The target was dipicolinate synthase from Bacillota.

Target sequence: MGEKINSHIPNAVPTAEGAIEIAITETPFTIHGSKSLVLGYGKIGKILSKDLYALGAQTYVEARKYADLAMIEGHGYEPLPLDNLKDHIHEFDIIFNTIPSLILDDEILTKVKKDALIIDLASKPGGIDFDAAKAYGLKVIWALSLPGKIAPVSSGAIIKDTIMNIIKELGV

Starting minibinder sequence: MTLDELQDEMADTSQRLLEKIKNNDGSSDSLDDIEELYRELKRLVDEFIYYGKEEGVYDEYVVDYYEDILEDAEEILKAAA

This is the structural model for those sequences.
Amino acid sequence: MGEKINSHIPNAVPTAEGAIEIAITETPFTIHGSKSLVLGYGKIGKILSKDLYALGAQTYVEARKYADLAMIEGHGYEPLPLDNLKDHIHEFDIIFNTIPSLILDDEILTKVKKDALIIDLASKPGGIDFDAAKAYGLKVIWALSLPGKIAPVSSGAIIKDTIMNIIKELGV
Amino acid sequence: MTLDELQDEMADTSQRLLEKIKNNDGSSDSLDDIEELYRELKRLVDEFIYYGKEEGVYDEYVVDYYEDILEDAEEILKAAA
Repeated sequence: MGEKINSHIPNAVPTAEGAIEIAITETPFTIHGSKSLVLGYGKIGKILSKDLYALGAQTYVEARKYADLAMIEGHGYEPLPLDNLKDHIHEFDIIFNTIPSLILDDEILTKVKKDALIIDLASKPGGIDFDAAKAYGLKVIWALSLPGKIAPVSSGAIIKDTIMNIIKELGV
Repeated sequence: MTLDELQDEMADTSQRLLEKIKNNDGSSDSLDDIEELYRELKRLVDEFIYYGKEEGVYDEYVVDYYEDILEDAEEILKAAA
């Protein structure tokens, strides 16, 4: 019945909860009613999407595979194919990235809402062109899983050790 | 090569592979490009797994991401064989 490997240490759960804590702390509005985008539908993306949806967000999930998009839609989330990302990225109040490869490049970042919050949950190199985001005045928080390291955030947004401490305290 | 440099190479190689998958027209040139990038990414991921486990810093989410891409490439290459 149960999955083998790593069923005992679900690092994705504390990571998703930490991401939501950052979103609540760093935005002036509720998760409820927000247009929230999750980039990637892996272990972290699945848990995060479910949590956002349960909080009442308009939950969008980006994926490249048709099978994932079908699953996303089946859960009641709004599927967003990778090819459509550029045309829709301007709609989102909060963007969570779980993809450890560049997905929000210079071009896409020009289309992000000026007051959106971007939270990158992926390991190095992350999924965001952080230099471009800084140049465009976007608020980006890179919540690295690596101990003792928080990457700089553009436009003077505060980079905090808080999520790393929460992850450590929860045993990740 | 450091684990950081290895992750950079995996990210770059996977982006190239995904682009080739997206633009695949079924020609032998297209399939050869996919196979070449598949083999390179597989080598990098195998190395990342090995050193991650040796150094006690294995990152299953990174591995899961790249293995999913490798599986897509495998399906294309097997279907063409």

Every structure and outcome here came from computer prediction, and none from measurement.

## Leu18Val + Glu60Met

The bottom line on the binder mutations Leu18Val + Glu60Met was much poorer predicted binding. Valine still rested against the target's Arg64, as leucine had. Glu60, however, had formed a salt bridge with target Lys43, whereas methionine only grazed that lysine and Ile9. The lost charge pair was the likelier culprit, though this mutant couldn't separate the two changes.

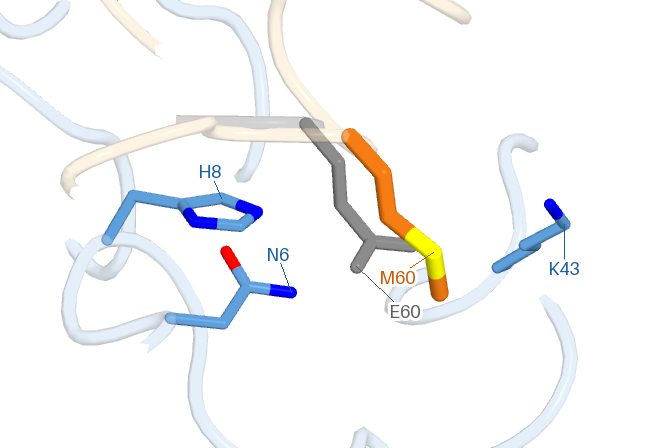
Glu60Met is shown with the old side chain in gray, the new one in orange, and target Asn6, His8 and Lys43 in blue. Throughout, dashed lines are the polar contacts of just the one model drawn; the text follows the consensus of the predictions, so the two can differ.

## Asp64Ser

When the binder underwent Asp64Ser, the complex was predicted to form less readily. Asp64, a turn along helix 3 from Glu60, had also paired with target Lys43. Serine, short and neutral, found no lasting contact, suggesting that this charge mattered too.

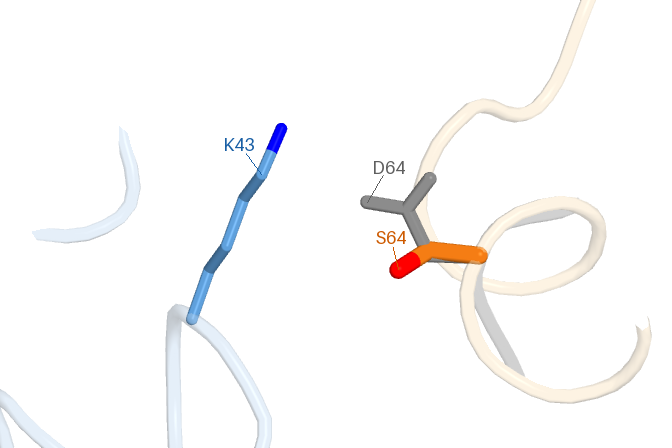
Asp64Ser is shown beside target Lys43.

## Lys22Leu + Asp72Ser

Lys22Leu + Asp72Ser was computed to be strongly unfavorable. Lys22 on helix 1 had formed a salt bridge with target Asp83, and Asp72 on helix 3 with target Arg64 and Lys65. Neutral replacements could supply neither pairing, but the mutant couldn't be placed reliably, and either change might have been responsible.

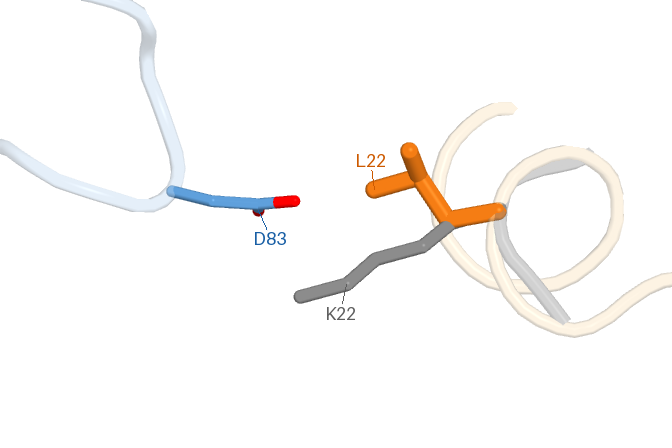
Lys22Leu is overlaid on the earlier design's pose, near target Asp83.

## Glu60Phe

Glu60Phe left the modelled hold far looser than that of the best design so far, still the starting sequence. The ring lay against target Lys43 in place of the salt bridge. Nonpolar contact with that lysine was apparently no substitute for matching its charge.

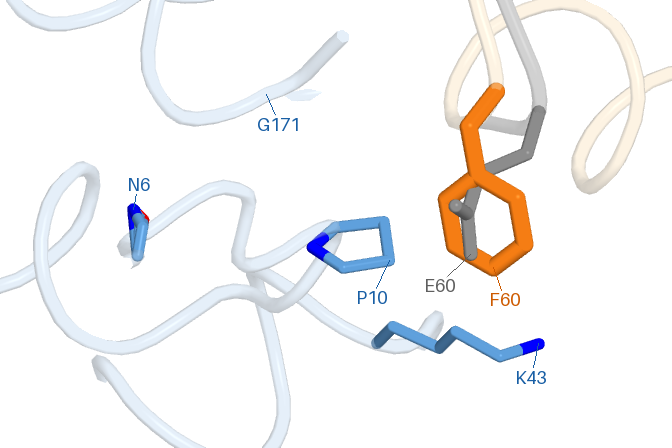
Glu60Phe appears with target Asn6, Pro10, Lys43 and Gly171.

## Glu60Lys

With Glu60Lys, the binder was expected to bind less avidly. The bridge to target Lys43 disappeared, and the new lysine merely brushed target His8. That again pointed to a need for negative charge, although the contacts didn't explain why reversing it cost less than phenylalanine had.

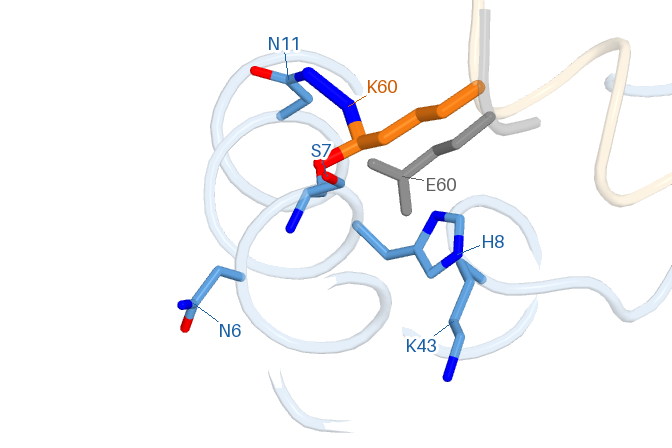
Glu60Lys appears with target Asn6, Ser7, His8, Asn11 and Lys43.

## Leu18Gly + Glu60Arg

Applied to this binder, Leu18Gly + Glu60Arg was predicted to be highly detrimental. No trustworthy arrangement emerged, so any explanation rested on chemistry. Glycine removed the side chain that had leaned on target Arg64 and may have destabilized helix 1, while arginine put a positive charge where target Lys43 had had a negative partner.

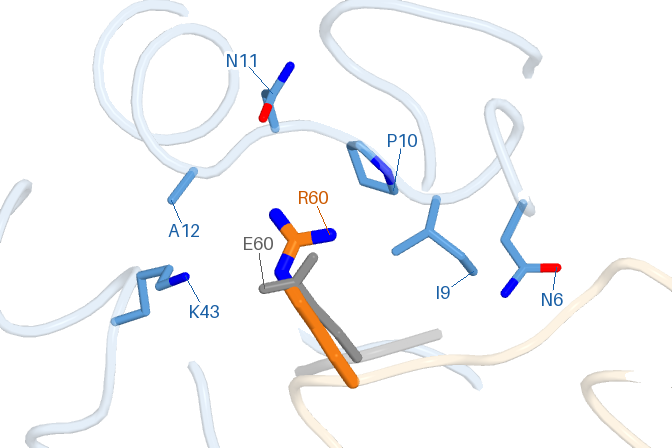
Glu60Arg is drawn with target residues including Ile9, Asn11 and Lys43.

## Gln15Asn + Tyr61Phe

The verdict on Gln15Asn + Tyr61Phe was improved predicted binding. On helix 1, the shorter asparagine kept the hydrogen bonds to target Ser101 and the backbone of Leu102. On helix 3, phenylalanine gave up tyrosine's hydrogen bond to the target's Ala12 backbone but stayed nestled against Asn11, Ala12, Lys43 and Ile44, so the ring seemed to matter more than the hydroxyl.

Elsewhere, binder Gln7 settled against target Lys124, and binder Tyr65 gained a hydrogen bond to target Ser101. Neither mutation could take sole credit, and both were carried forward.

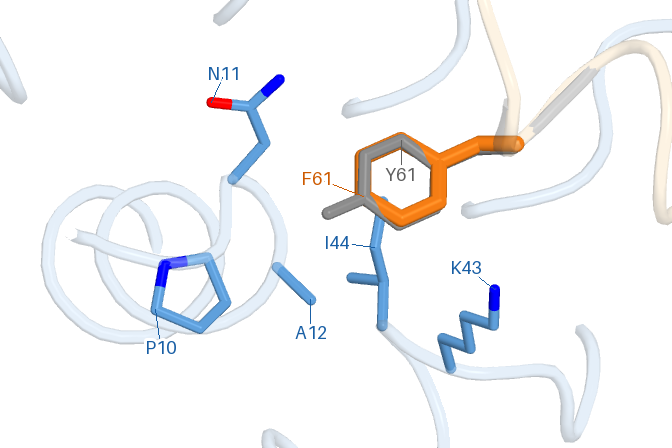
Tyr61Phe is shown among target Pro10, Asn11, Ala12, Lys43 and Ile44.

## Ile69Val

Once the binder underwent Ile69Val, the complex was predicted to form more readily. Both side chains at this helix 3 position only skimmed target Arg64, so direct contact didn't explain the gain. The binder did shift on the target, and perhaps the smaller residue let it sit more comfortably. Val69 joined the best design so far.

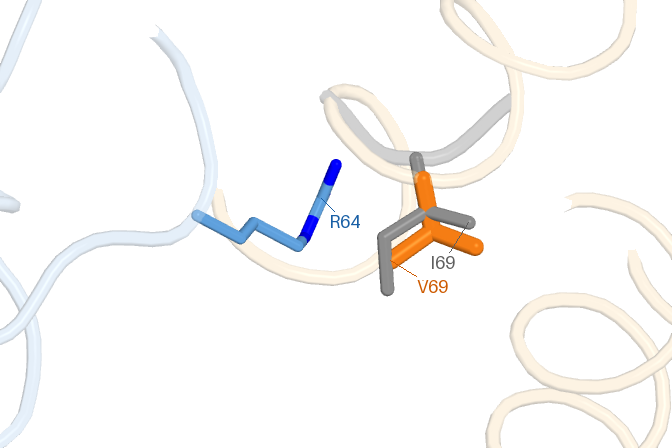
Ile69Val is shown beside target Arg64.

## Val62Trp + Val69Trp

Val62Trp + Val69Trp came out as very unfavorable in the prediction. Both valines had been at the fringe of contact, Val62 by target Pro100 and Ser123, and Val69 by target Arg64. The mutant had no dependable placement, possibly because one or both bulky rings kept helix 3 from approaching the target.

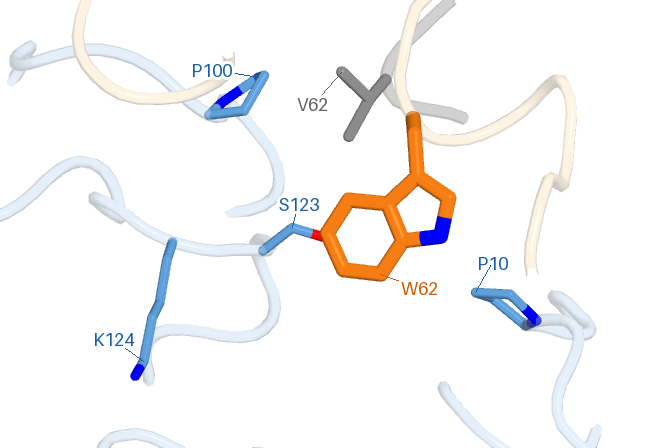
Val62Trp is overlaid on the earlier design's pose, with target Pro10, Pro100, Ser123 and Lys124.

## Gln7Trp + Leu18Glu

Gln7Trp + Leu18Glu made the computed grip much looser. Tryptophan preserved glutamine's packing and backbone hydrogen bond at target Lys124 and also reached Ser123. Glutamate abandoned leucine's contact with target Arg64 and hydrogen-bonded to Ser101 instead.

The binder moved and gained contacts, including a salt bridge from its Asp8 to target Lys124. But binder Ala11, Asn15 and Lys22 lost their respective links to target Ser101, Leu102 and Asp83. Unseating that stretch of helix 1 plausibly outweighed the gains.

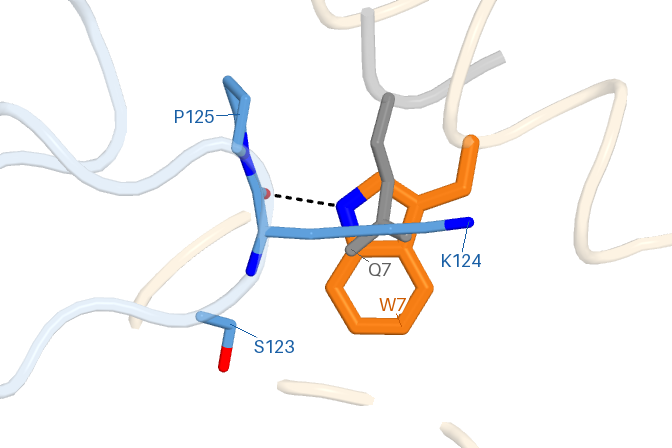
Gln7Trp appears with target Ser123, Lys124 and Pro125.

## Glu60Trp

With Glu60Trp, the binder was expected to bind far less avidly. Its position on the target was uncertain, but tryptophan could not form glutamate's salt bridge to target Lys43. Like every other replacement tried here, it removed the negative charge, the likely common thread.

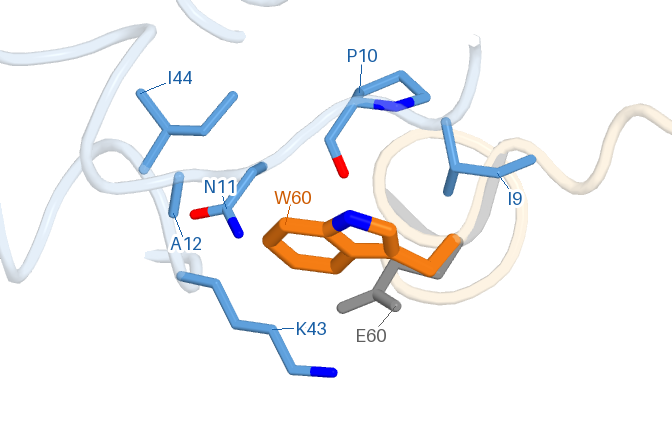
Glu60Trp is overlaid on the earlier design's pose, with target residues including Asn11, Lys43 and Ile44.

## Asp4Glu + Tyr66Trp

Asp4Glu + Tyr66Trp was predicted to be severely detrimental to binding. Position 4, early in helix 1, made only glancing contact with target Lys124 either way. On helix 3, Tyr66 had both pressed against target Pro100 and hydrogen-bonded to its backbone. Tryptophan lay against Pro100 and Ser101 but lost that bond, making it the more probable cause.

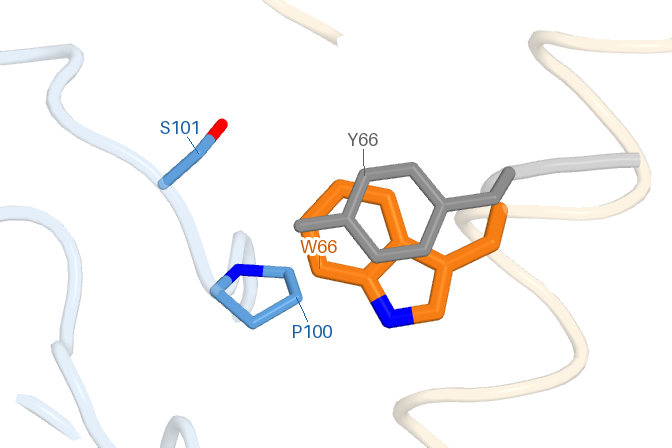
Tyr66Trp is drawn with target Pro100 and Ser101.

## Tyr65His

The upshot of Tyr65His was poorer predicted binding. This helix 3 tyrosine had covered target Ile99 and Pro100 and hydrogen-bonded to Ser101. Histidine retained only the proline contact, presumably because its smaller, more polar ring couldn't span that loop.

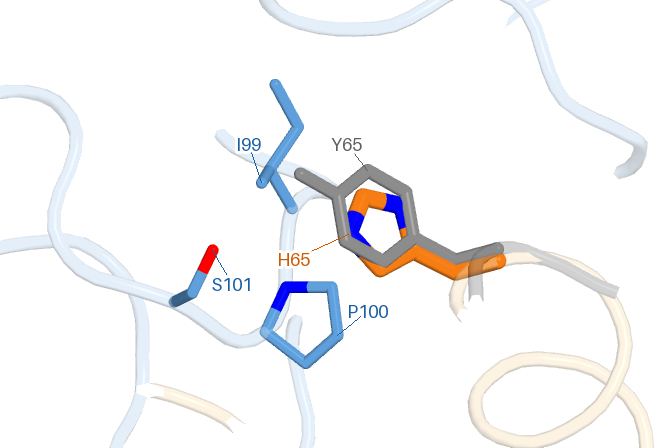
Tyr65His is drawn with target Ile99, Pro100 and Ser101.

## Val57Trp + Tyr66Thr

After Val57Trp + Tyr66Thr, the modelled complex formed less readily. Position 57, in a binder loop, had no persistent target contact before or after. Threonine lost both the packing and the hydrogen bond that Tyr66 had made with target Pro100. New packing by binder Glu60 and Val62 apparently didn't compensate.

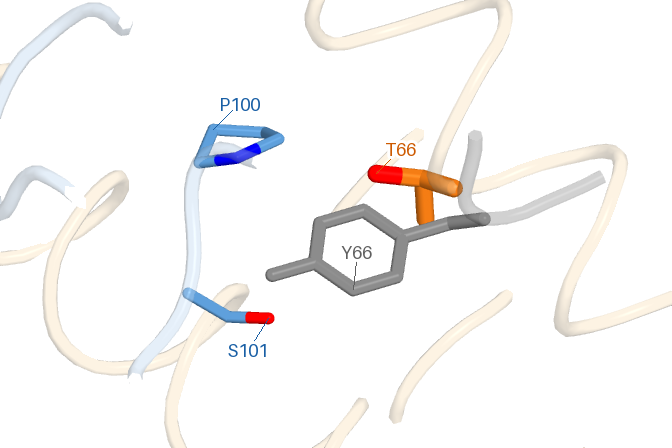
Tyr66Thr is shown with target Pro100 and Ser101.

## Asp8Met

Asp8Met had essentially no effect on predicted binding. On helix 1, aspartate had scarcely reached target Pro125, whereas methionine rested against it. A nonpolar chain suited the proline ring, but the added contact brought no clear benefit, and Asp8 stayed.

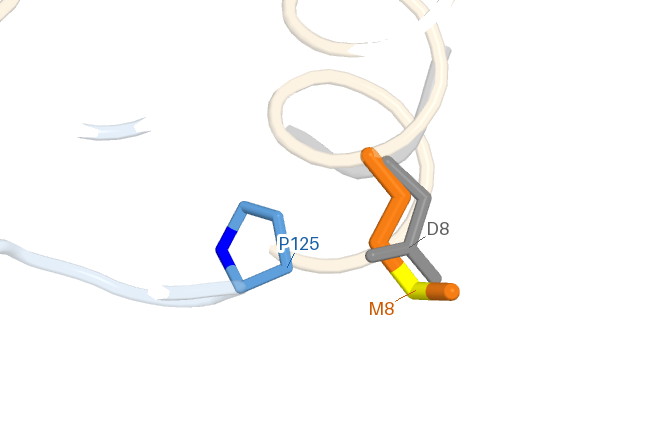
Asp8Met is shown beside target Pro125.

## Glu35Leu + Val62Ala

Glu35Leu + Val62Ala left the predicted hold tighter than that of the best design so far. Position 35 on helix 2 made no stable target contact in either form, and alanine, like valine, only brushed target Pro100 and Ser123. Binder Gln7 even lost its hydrogen bond to the target's Lys124 backbone, so the contacts didn't explain the gain. Alanine's small size or preference for helices might have helped, but neither mutation was tested alone. Both were kept.

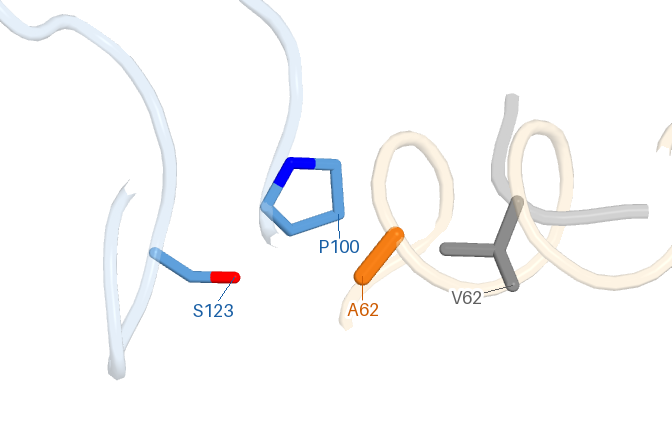
Val62Ala appears with target Pro100 and Ser123.

## What the predictions favored

The overall best design carried Gln15Asn + Glu35Leu + Tyr61Phe + Val62Ala + Ile69Val. Its interface was confidently modelled, and it was predicted to bind far better than the starting design.

Final sequence: MTLDELQDEMADTSNRLLEKIKNNDGSSDSLDDILELYRELKRLVDEFIYYGKEEGVYDEFAVDYYEDVLEDAEEILKAAA

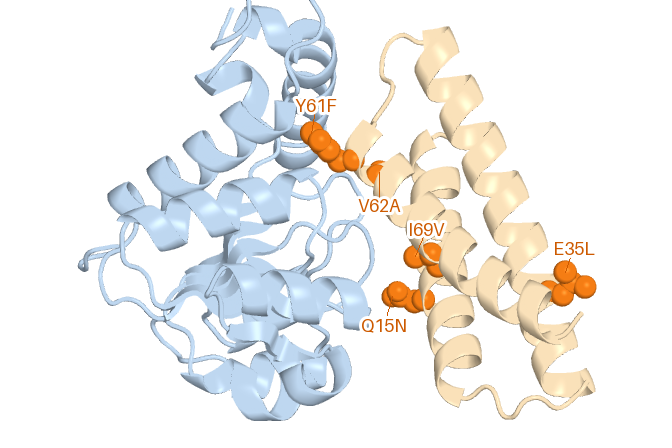
The whole final complex shows the target in pale blue and the binder in pale orange, with side chains that differ from the start as orange spheres.

The predictions favored an acidic helix 3, with binder Glu60 and Asp64 facing target Lys43, and binder Asp68 and Asp72 facing target Arg64 and Lys65. Among those acids they favored aromatic rings: binder Phe61 against target Asn11, Ala12, Lys43 and Ile44, and tyrosines at 65 and 66 against the target's Pro100 loop.

On helix 1, the favored design kept an amide at 15 for target Ser101 and Leu102, leucine at 18 for target Arg64, and lysine at 22 for target Asp83, though these were only changed in double mutants. Small side chains suited binder positions 62 and 69. By these predictions, the things to avoid were removing the salt-bridging charges, replacing Tyr65 or Tyr66, and crowding positions 62 and 69 with bulky rings.